# Designing an antibody Fv against quinol monooxygenase YgiN

The target is quinol monooxygenase YgiN from Rubrimonas cliftonensis: MFCVTVEFTIDPGRRDAFLARMKRQADASLSLEPGCRVFEVWVEDARPDEVRLHEVYDDAAAFEAHLASVHFNSFAADIGPMVRERRLLTWSRRL

The starting Fv, numbered sequentially along each chain, is: VH: EVQLVESGGGLVQPGGSLRLSCAASGFTEDLYRDHWVRQSPGKGLEWVARINPYLDSTRYADSVKGRFTISADTSKNTAYLQMNSLRAEDTAIYYCSRYELSHRGPRNYWGQGTLVTVSS VL: DIQMTQSPILLSASVGDRVTITCRASQDGDILVAWYQQRTNGSPRLLIYSDDHLYSGVPSRFSGSRSGTDFTLTISSLQPEDEADYYCQQGHTGSWTFGAGTKVEIK

Predicted complex (target, then binder):
């Protein structure tokens, strides 16, 4: 099991566009990647420009396959102009 | 300023070994891949290997599998290519390249290259 | 393995000309293509990534496109500094495969 957390800070006014694109990426990862087990998108209304992802993959190789996929790279190119900051952490050991 | 500097090239006999280094400075991204790409004299680019140090993930070209090992020391921001059982066809300029997965799109950097000559 | 067949091998053109370089992938599938420039005695330089995205700092006369398994680099108005070798590259699974290259010469 390989866990990935991502925290985005979105440019003001881009939230709806970002969330629409993110939902399509979540669906793409879950349907097209055999090694993607969980892909959750979390929001908090009090912090409307923040979005948090919780992702779980079979292993590090499955996450590398995700990063190399066409659908992910298309997504990354689409969201680049909308994102002010991104923080990504990986967690390789589940208790 | 972002820099990649290769070192460790030289003349070696067939069957010998060399270790190449790619020292990186000025980089701040956590998610990236380091690649080795070689170019024989008067010829095109040939990919050799890559490492994602954050995921400890490696890939190799078929022509070098079992002979070459890519590794990284993230505390020194340095990637390595251990080349064993060298052959004449491994003679090339070896470039390292970093491909960063930045939130504003990829960033790509190349070193100046280091020459490896495999000759009797 | 995905092979990238690049053409032409050699292209001679005048300043101001529109130049087109093509790569064909051996398989239809999930691939993305990048284009690199290498000047004489220089290191490669990324121009286009993900088929058609212009890399930061690259002049807008460079563009990329895709039709099926055919990928194209276009220079809309060739400049003297564009004399170089050009390579397509596919990056499936984070592994790279380069085309054989195209030498662009100024007449």
């Amino acid at each position: 099991m390989f866990c990935v957390t991502v925290e985005f800070t979105i440019d003001p006014g881009r939230r709806d566009a970002f969330l629409a694109r993110m939902k399509r990426q979540a669906d793409a990862s879950l349907s097209l990647e055999p090694g993607c087990r969980v892909f959750e998108v979390w929001v908090e209304d009090a912090r409307p420009d923040e979005v948090r992802l919780h992702e779980v993959y079979d292993d590090a190789a499955a996450f590398e396959a995700h990063l190399a996929s066409v659908h992910f790279n298309s997504f990354a190119a689409d969201i680049g102009p909308m994102v002010r900051e991104r923080r990504l952490l990986t967690w390789s050991r589940r208790l | 300023e972002v820099q990649l500097v290769e070192s460790g090239g030289g003349l070696v006999q067939p069957g010998g070994s060399l270790r190449l280094s790619c020292a990186a400075s000025g980089f701040t991204e956590d998610l990236y891949r380091d690649h080795w790409v070689r170019q024989s004299p008067g010829k095109g680019l040939e990919w050799v290997a890559r490492i994602n140090p954050y995921l400890d993930s490696t890939r190799y070209a078929d022509s070098v599998k079992g002979r070459f090992t890519i590794s990284a020391d993230t505390s020194k921001n340095t990637a390595y290519l251990q080349m064993n059982s060298l052959r004449a066809e491994d003679t090339a300029i070896y470039y390292c390249s970093r491909y960063e997965l930045s939130h504003r799109g990829p960033r790509n950097y190349w070193g100046q290259g280091t020459l490896v000559t495999v000759s009797s | 393995d995905i092979q990238m067949t690049q053409s032409p091998i050699l292209l001679s053109a005048s300043v101001g000309d529109r130049v087109t370089i093509t790569c064909r992938a051996s398989q239809d599938g999930d691939i993305l293509v990048a284009w690199y420039q290498q000047r004489t005695n220089g290191s490669p330089r990324l121009l286009i990534y993900s088929d058609d995205h212009l890399y930061s700092g690259v002049p807008s006369r460079f563009s990329g496109s895709r039709s099926g398994t055919d990928f194209t680099l276009t220079i809309s108005s060739l400049q003297p500094e564009d004399e170089a070798d050009y390579y397509c590259q596919q990056g499936h699974t984070g592994s790279w495969t380069f085309g054989a290259g195209t030498k662009v010469e100024i007449k």

All structures and effects on binding are computed predictions, not measurements.

## CDR-H3 and the target's helix and strand

The first trial makes VH Gly105Gln, at a glycine with no lasting target contact. It is computed to be strongly unfavorable, and the Fv can no longer be placed reliably. The contacts do not explain why, and the starting design remains the template, the best design so far.

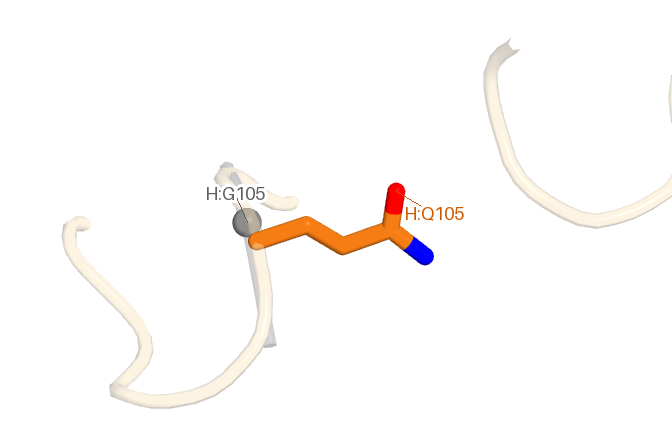
VH Gly105Gln is shown with the old residue in gray and the new in orange; target residues, blue in the close-ups, are here too distant to be drawn. The close-ups each come from a single predicted structure, whose polar contacts are dashed; the text goes by what most predictions agree on, which may be fewer bonds.

Trial 2 combines VH Gly105Gln with VH His103Asn, VH Arg104Phe and VL His53Tyr. His103 lies against target Val83, Arg84 and Arg86, hydrogen bonding to the Arg84 backbone. Arg104 only grazes target Gly80, Val83 and Arg84, and His53 rests on target Ala77.

The set is predicted to be advantageous and becomes the template. Phe104 settles among target Phe8, Phe72, Phe75, Ala76, Ile79 and Arg86. Asn103 hydrogen bonds to the target backbone at Arg84 and Arg86, Gln105 to that at Gly80, and Tyr53 to target Asp78. Filling a largely nonpolar pocket plausibly helps, although no replacement can be credited alone. The effect of Gln105 seems to depend on its neighbors.

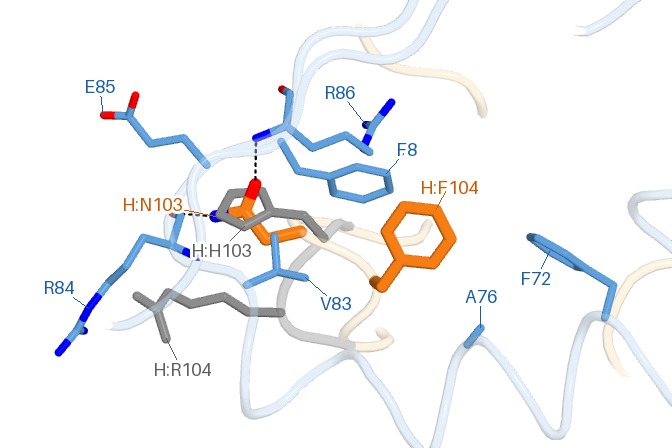
VH Arg104Phe and His103Asn are shown near target Phe8, Phe72, Ala76 and Val83 to Arg86, with the old binder laid onto the new pose.

## CDR-H2 and the surrounding loops

Trial 3, VH Asn52Lys, replaces a side chain that hydrogen bonds to target Glu64. It is predicted to be severely damaging and gives no dependable model of the complex. Although lysine complements the charge, VH Arg33 and Arg50 already pair with Glu64, so another long cation may crowd the site.

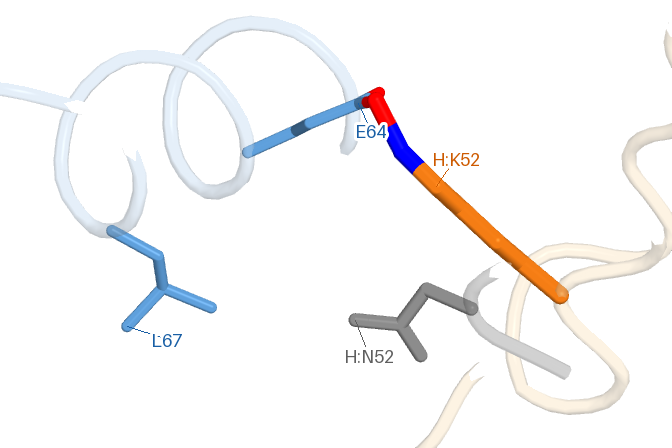
VH Asn52Lys is shown beside target Glu64 and Leu67.

Trial 4 makes VH Asp30Leu, VH Asn103Asp, VL Ile31Leu and VL Ser50Thr. Asn103 holds the target strand, Asp30 has no stable contact, Ile31 brushes target Val70, and Ser50 brushes target Asn73 and Ala77. The result is computed to be very unfavorable, with the binding mode uncertain. One possible cause is that an aspartate side chain cannot donate hydrogen bonds to backbone carbonyls.

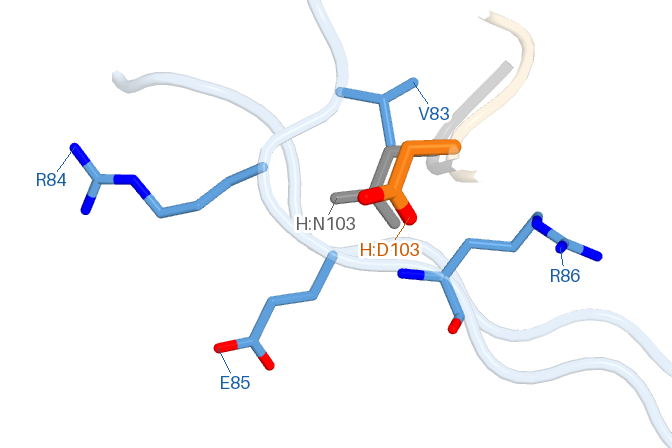
VH Asn103Asp is shown along target Val83 to Arg86.

Trial 5 pairs VH Leu55Gly with VH Gln105Tyr. Leu55 covers target Phe2, Phe63 and Glu64, while Gln105 bonds to target Gly80. The pair is predicted to be highly damaging, and no convincing arrangement emerges. Losing the leucine's nonpolar surface is a likely cost, but the bulky tyrosine may also contribute.

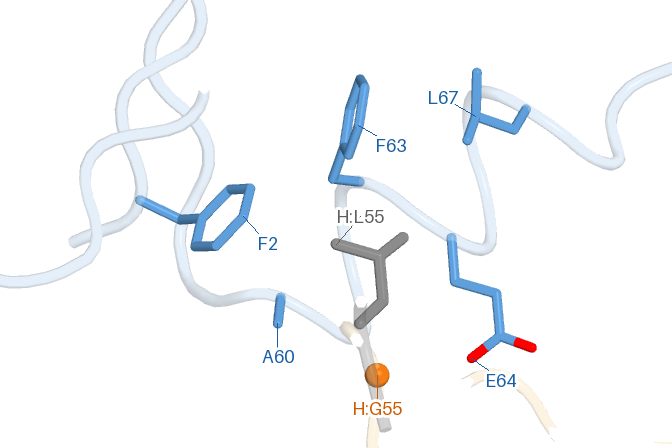
VH Leu55Gly is shown with target Phe2, Ala60, Phe63, Glu64 and Leu67.

In trial 6, VH Tyr54Leu removes a ring that both touches and hydrogen bonds to target Thr90. This is computed to be favorable and is carried forward. Leu54 scarcely reaches Thr90, but VH Leu31 gains contact with target Leu67. The smaller side chain may let the neighboring loop settle better, outweighing the lost bond.

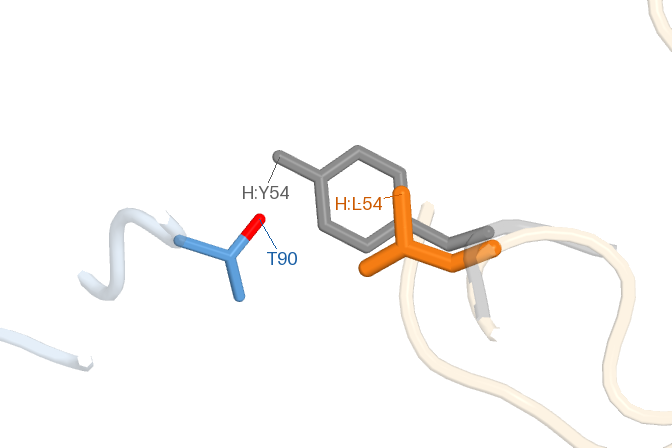
VH Tyr54Leu is shown next to target Thr90.

## The nonpolar pocket and the rim

Trial 7 introduces Leu31Phe, Leu55Arg, Ser102Trp and Phe104Ile, all in VH. Leu31 contacts target Leu67 and Leu88, Leu55 covers the patch around target Phe63, Ser102 hydrogen bonds to target Arg86, and Phe104 fills the pocket. Together they are predicted to be severely damaging, leaving the Fv's position unresolved. Added bulk, a charge on a nonpolar patch and altered pocket fit are all possible causes.

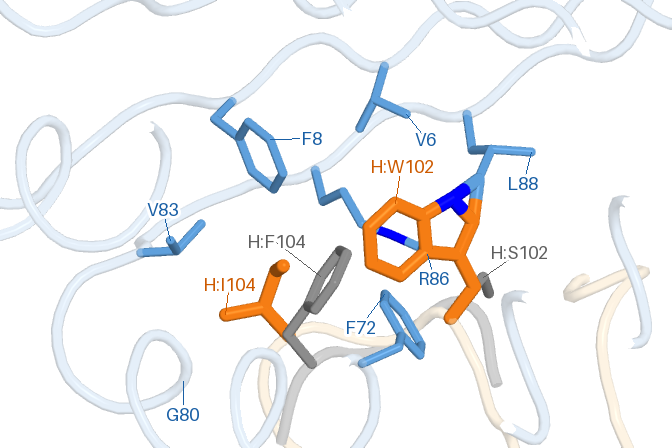
VH Phe104Ile and Ser102Trp are shown among target residues including Phe8, Phe72, Arg86 and Leu88.

Trial 8 makes VH Leu54Tyr, VH Ser57Asp, VL Tyr49Phe and VL Thr93Gly. Leu54 grazes target Thr90, Ser57 lies against target Glu64, Tyr49 rests on target Ala77, and Thr93 has no regular partner. The combination is computed to be strongly unfavorable. Phe49 keeps its contact, but Asp57 puts a negative charge beside Glu64, and VH Leu31 leaves target Leu67. Repulsion probably adds to the cost of undoing trial 6.

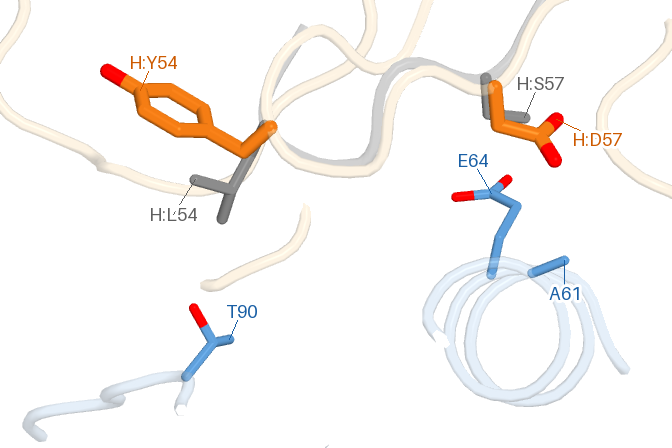
VH Ser57Asp and Leu54Tyr are shown with target Ala61, Glu64 and Thr90.

Trial 9 joins VH Ser102Thr to VL Asp30Gly, Leu32Phe and Tyr49Ser. Ser102 bonds to target Arg86, while the VL residues line the target helix: Asp30 at Val70, Leu32 at Val70 and Asn73, and Tyr49 at Ala77. Predicted to be very damaging, the variant yields no trustworthy complex. Trimming two helix contacts while enlarging a third may spoil the fit of VL.

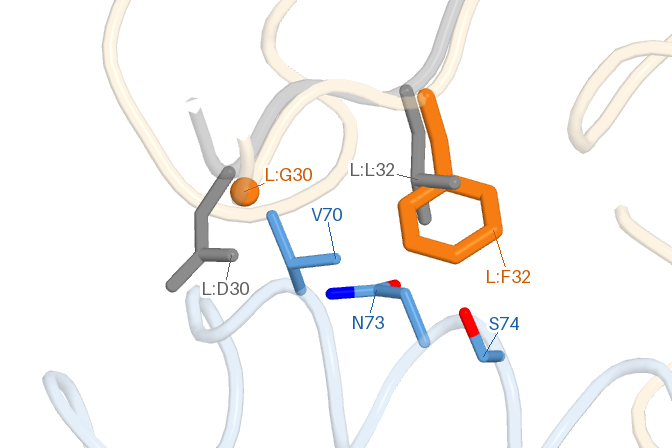
VL Leu32Phe and Asp30Gly are shown near target Val70, Asn73 and Ser74, with the variant laid onto the template's pose.

Trial 10 comprises VH Asn52Gln, VH Phe104Met, VL Ser50Asp and VL Thr93Asn. Asn52 bonds to target Glu64 and Phe104 occupies the pocket, whereas the VL residues make little or no contact. The set is predicted to be tolerated, with essentially no change, so the template stays. Met104 reaches the same pocket residues as phenylalanine, suggesting that a ring is unnecessary. Gln52 loses the Glu64 bond, which appears dispensable in this combination.

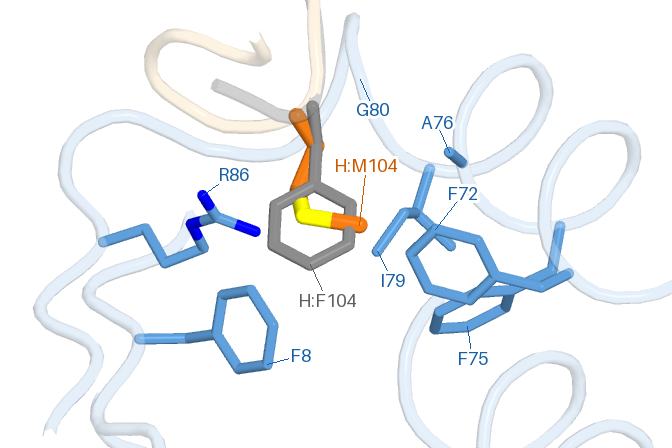
VH Phe104Met is shown among target residues including Phe8, Phe72, Phe75 and Ile79.

Trial 11 makes VH Asn108Gln and VL Asp51Asn, at positions without persistent target contact. These conservative replacements are computed to be unfavorable. Neither new residue engages the target, yet VH Arg33 and Asn52 lose their bonds to target Glu64, and VH Leu31 loses target Leu88. VL Asp30 does gain a bond to the target Val70 backbone. The effect is presumably indirect, through loop shape.

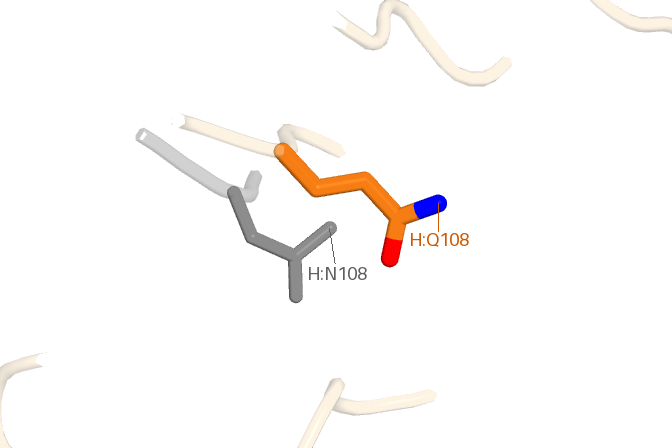
VH Asn108Gln is shown, with no target residue near enough to draw.

## The CDR-H3 tip and the Glu64 site

Trial 12 makes VH Ser57Asn, Leu101Ala and Ser102Arg, with VL Thr93Leu. Ser57 touches target Glu64, Leu101 skims target Leu67, Ser102 bonds to target Arg86, and Thr93 lacks a steady partner. The outcome is computed to be unfavorable. Asn57 stays on Glu64, but Ala101 only brushes Arg86, Arg102 finds no stable contact, and VH Leu31 loses target Leu88. A cation near Arg86 and the smaller surface at VH 101 may each cost something.

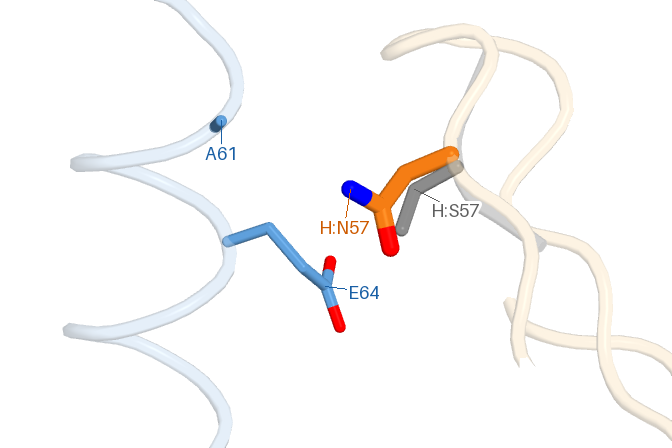
VH Ser57Asn is shown beside target Ala61 and Glu64.

Trial 13 pairs VH Ser102Leu with VH Phe104Leu, changing a hydrogen bond partner of target Arg86 and the pocket's occupant. The pair is predicted to be advantageous and becomes the template. Leu104 keeps the pocket contacts except target Phe72. Leu102 has no lasting contact, and the salt bridge from VH Glu29 to Arg86 disappears. These losses do not explain the gain, though they suggest that those bonds to Arg86 are expendable.

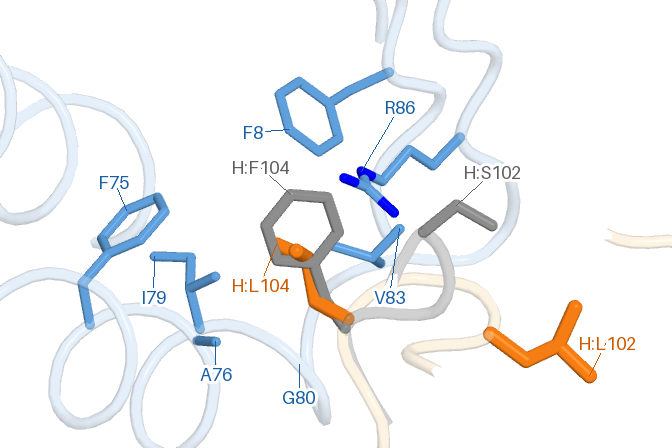
VH Phe104Leu and Ser102Leu are shown with target residues including Phe8, Phe75, Ile79 and Arg86.

Trial 14, VH Asn52His, again replaces the amide bonded to target Glu64. It is computed to be highly unfavorable. His52 only grazes target Glu64 and Leu67. VH Ser57 gains a hydrogen bond to Glu64, but VH Arg33 loses its salt bridge, VH Leu55 loses target Ala60, and VL His92 loses target Val70. Because glutamine is tolerated without the bond in trial 10, the likelier problem is a rigid ring disturbing its neighbors.

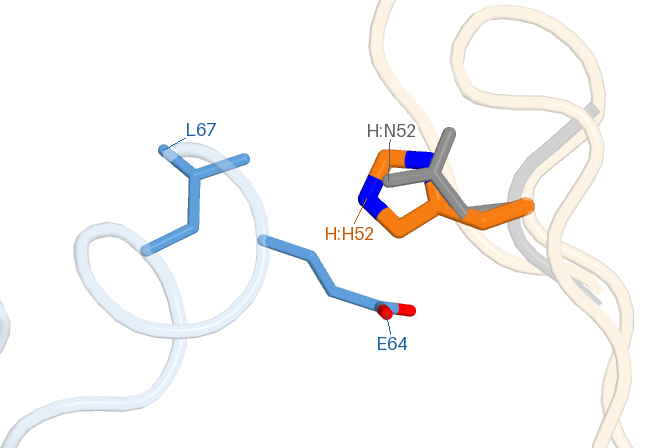
VH Asn52His is shown beside target Glu64 and Leu67.

Trial 15 makes VH Ser57Leu, VH Leu104Ile, VL Ile31Leu and VL Leu32Ile. Ser57 touches target Glu64, Leu104 sits in the pocket, Ile31 brushes target Val70, and Leu32 covers target Val70 and Asn73. The set is predicted to be strongly damaging. Ile104 shifts out of the pocket onto target Gly80, Val83 and Arg84, while the other replaced positions keep their partners. VH Leu102 gains target Arg86 and Leu88, but VH Leu101 loses target Phe72 and its backbone bond to Arg86. Isoleucine's branching near the backbone may rearrange the loop, a reading consistent with trial 7, although neither trial isolates it.

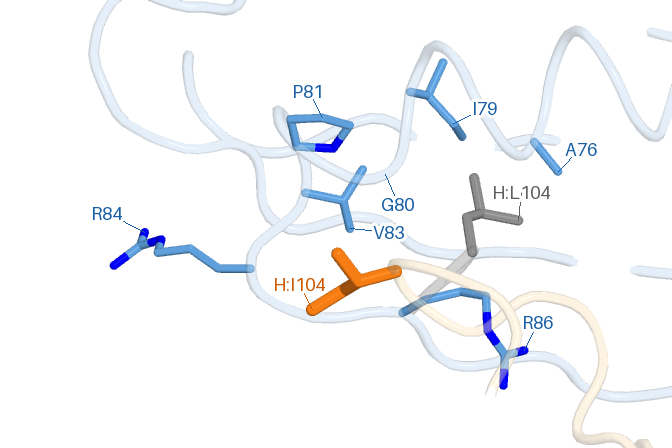
VH Leu104Ile is shown with target residues including Ile79, Gly80, Val83 and Arg84.

## The interface as a whole

The best design, from trial 13, is computed to be far more favorable than the start. It carries VH Tyr54Leu, Ser102Leu, His103Asn, Arg104Leu and Gly105Gln, with VL His53Tyr: VH: EVQLVESGGGLVQPGGSLRLSCAASGFTEDLYRDHWVRQSPGKGLEWVARINPLLDSTRYADSVKGRFTISADTSKNTAYLQMNSLRAEDTAIYYCSRYELLNLQPRNYWGQGTLVTVSS VL: DIQMTQSPILLSASVGDRVTITCRASQDGDILVAWYQQRTNGSPRLLIYSDDYLYSGVPSRFSGSRSGTDFTLTISSLQPEDEADYYCQQGHTGSWTFGAGTKVEIK

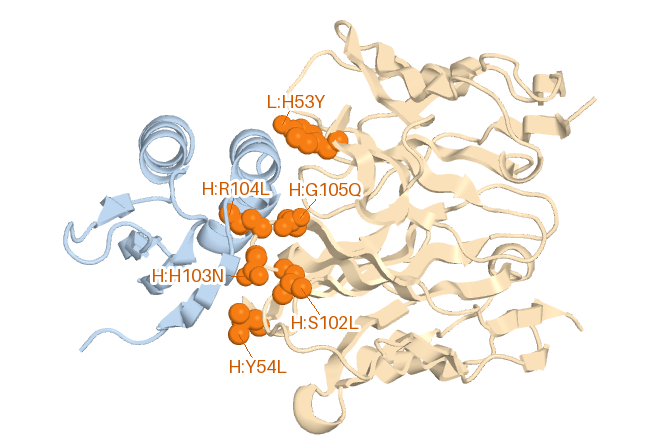
The final complex is shown with the target in pale blue, the binder in pale orange and side chains that differ from the start as orange spheres.

The predictions favor a nonpolar side chain at VH 104 for the pocket around target Phe8, Phe75 and Ile79, where leucine, phenylalanine and methionine all fit. Beside it, VH Asn103 and the VH Leu101 backbone hydrogen bond to the target strand. Target Glu64 is best met by VH Arg33 and Arg50 with a compact amide at VH 52. Leucines at VH 31 and 55 cover the nearby nonpolar surface, and leucine is preferred to tyrosine at VH 54. Along the target helix, VL Leu32 covers Val70 and VL Tyr53 bonds to Asp78.

The predictions disfavor lysine or histidine at VH 52, and glutamine at VH 105 in the otherwise unchanged starting design. Less certainly, because the evidence comes from combined replacements, they argue against isoleucine at VH 104, aspartate at VH 57 or 103, and giving up VH Leu55.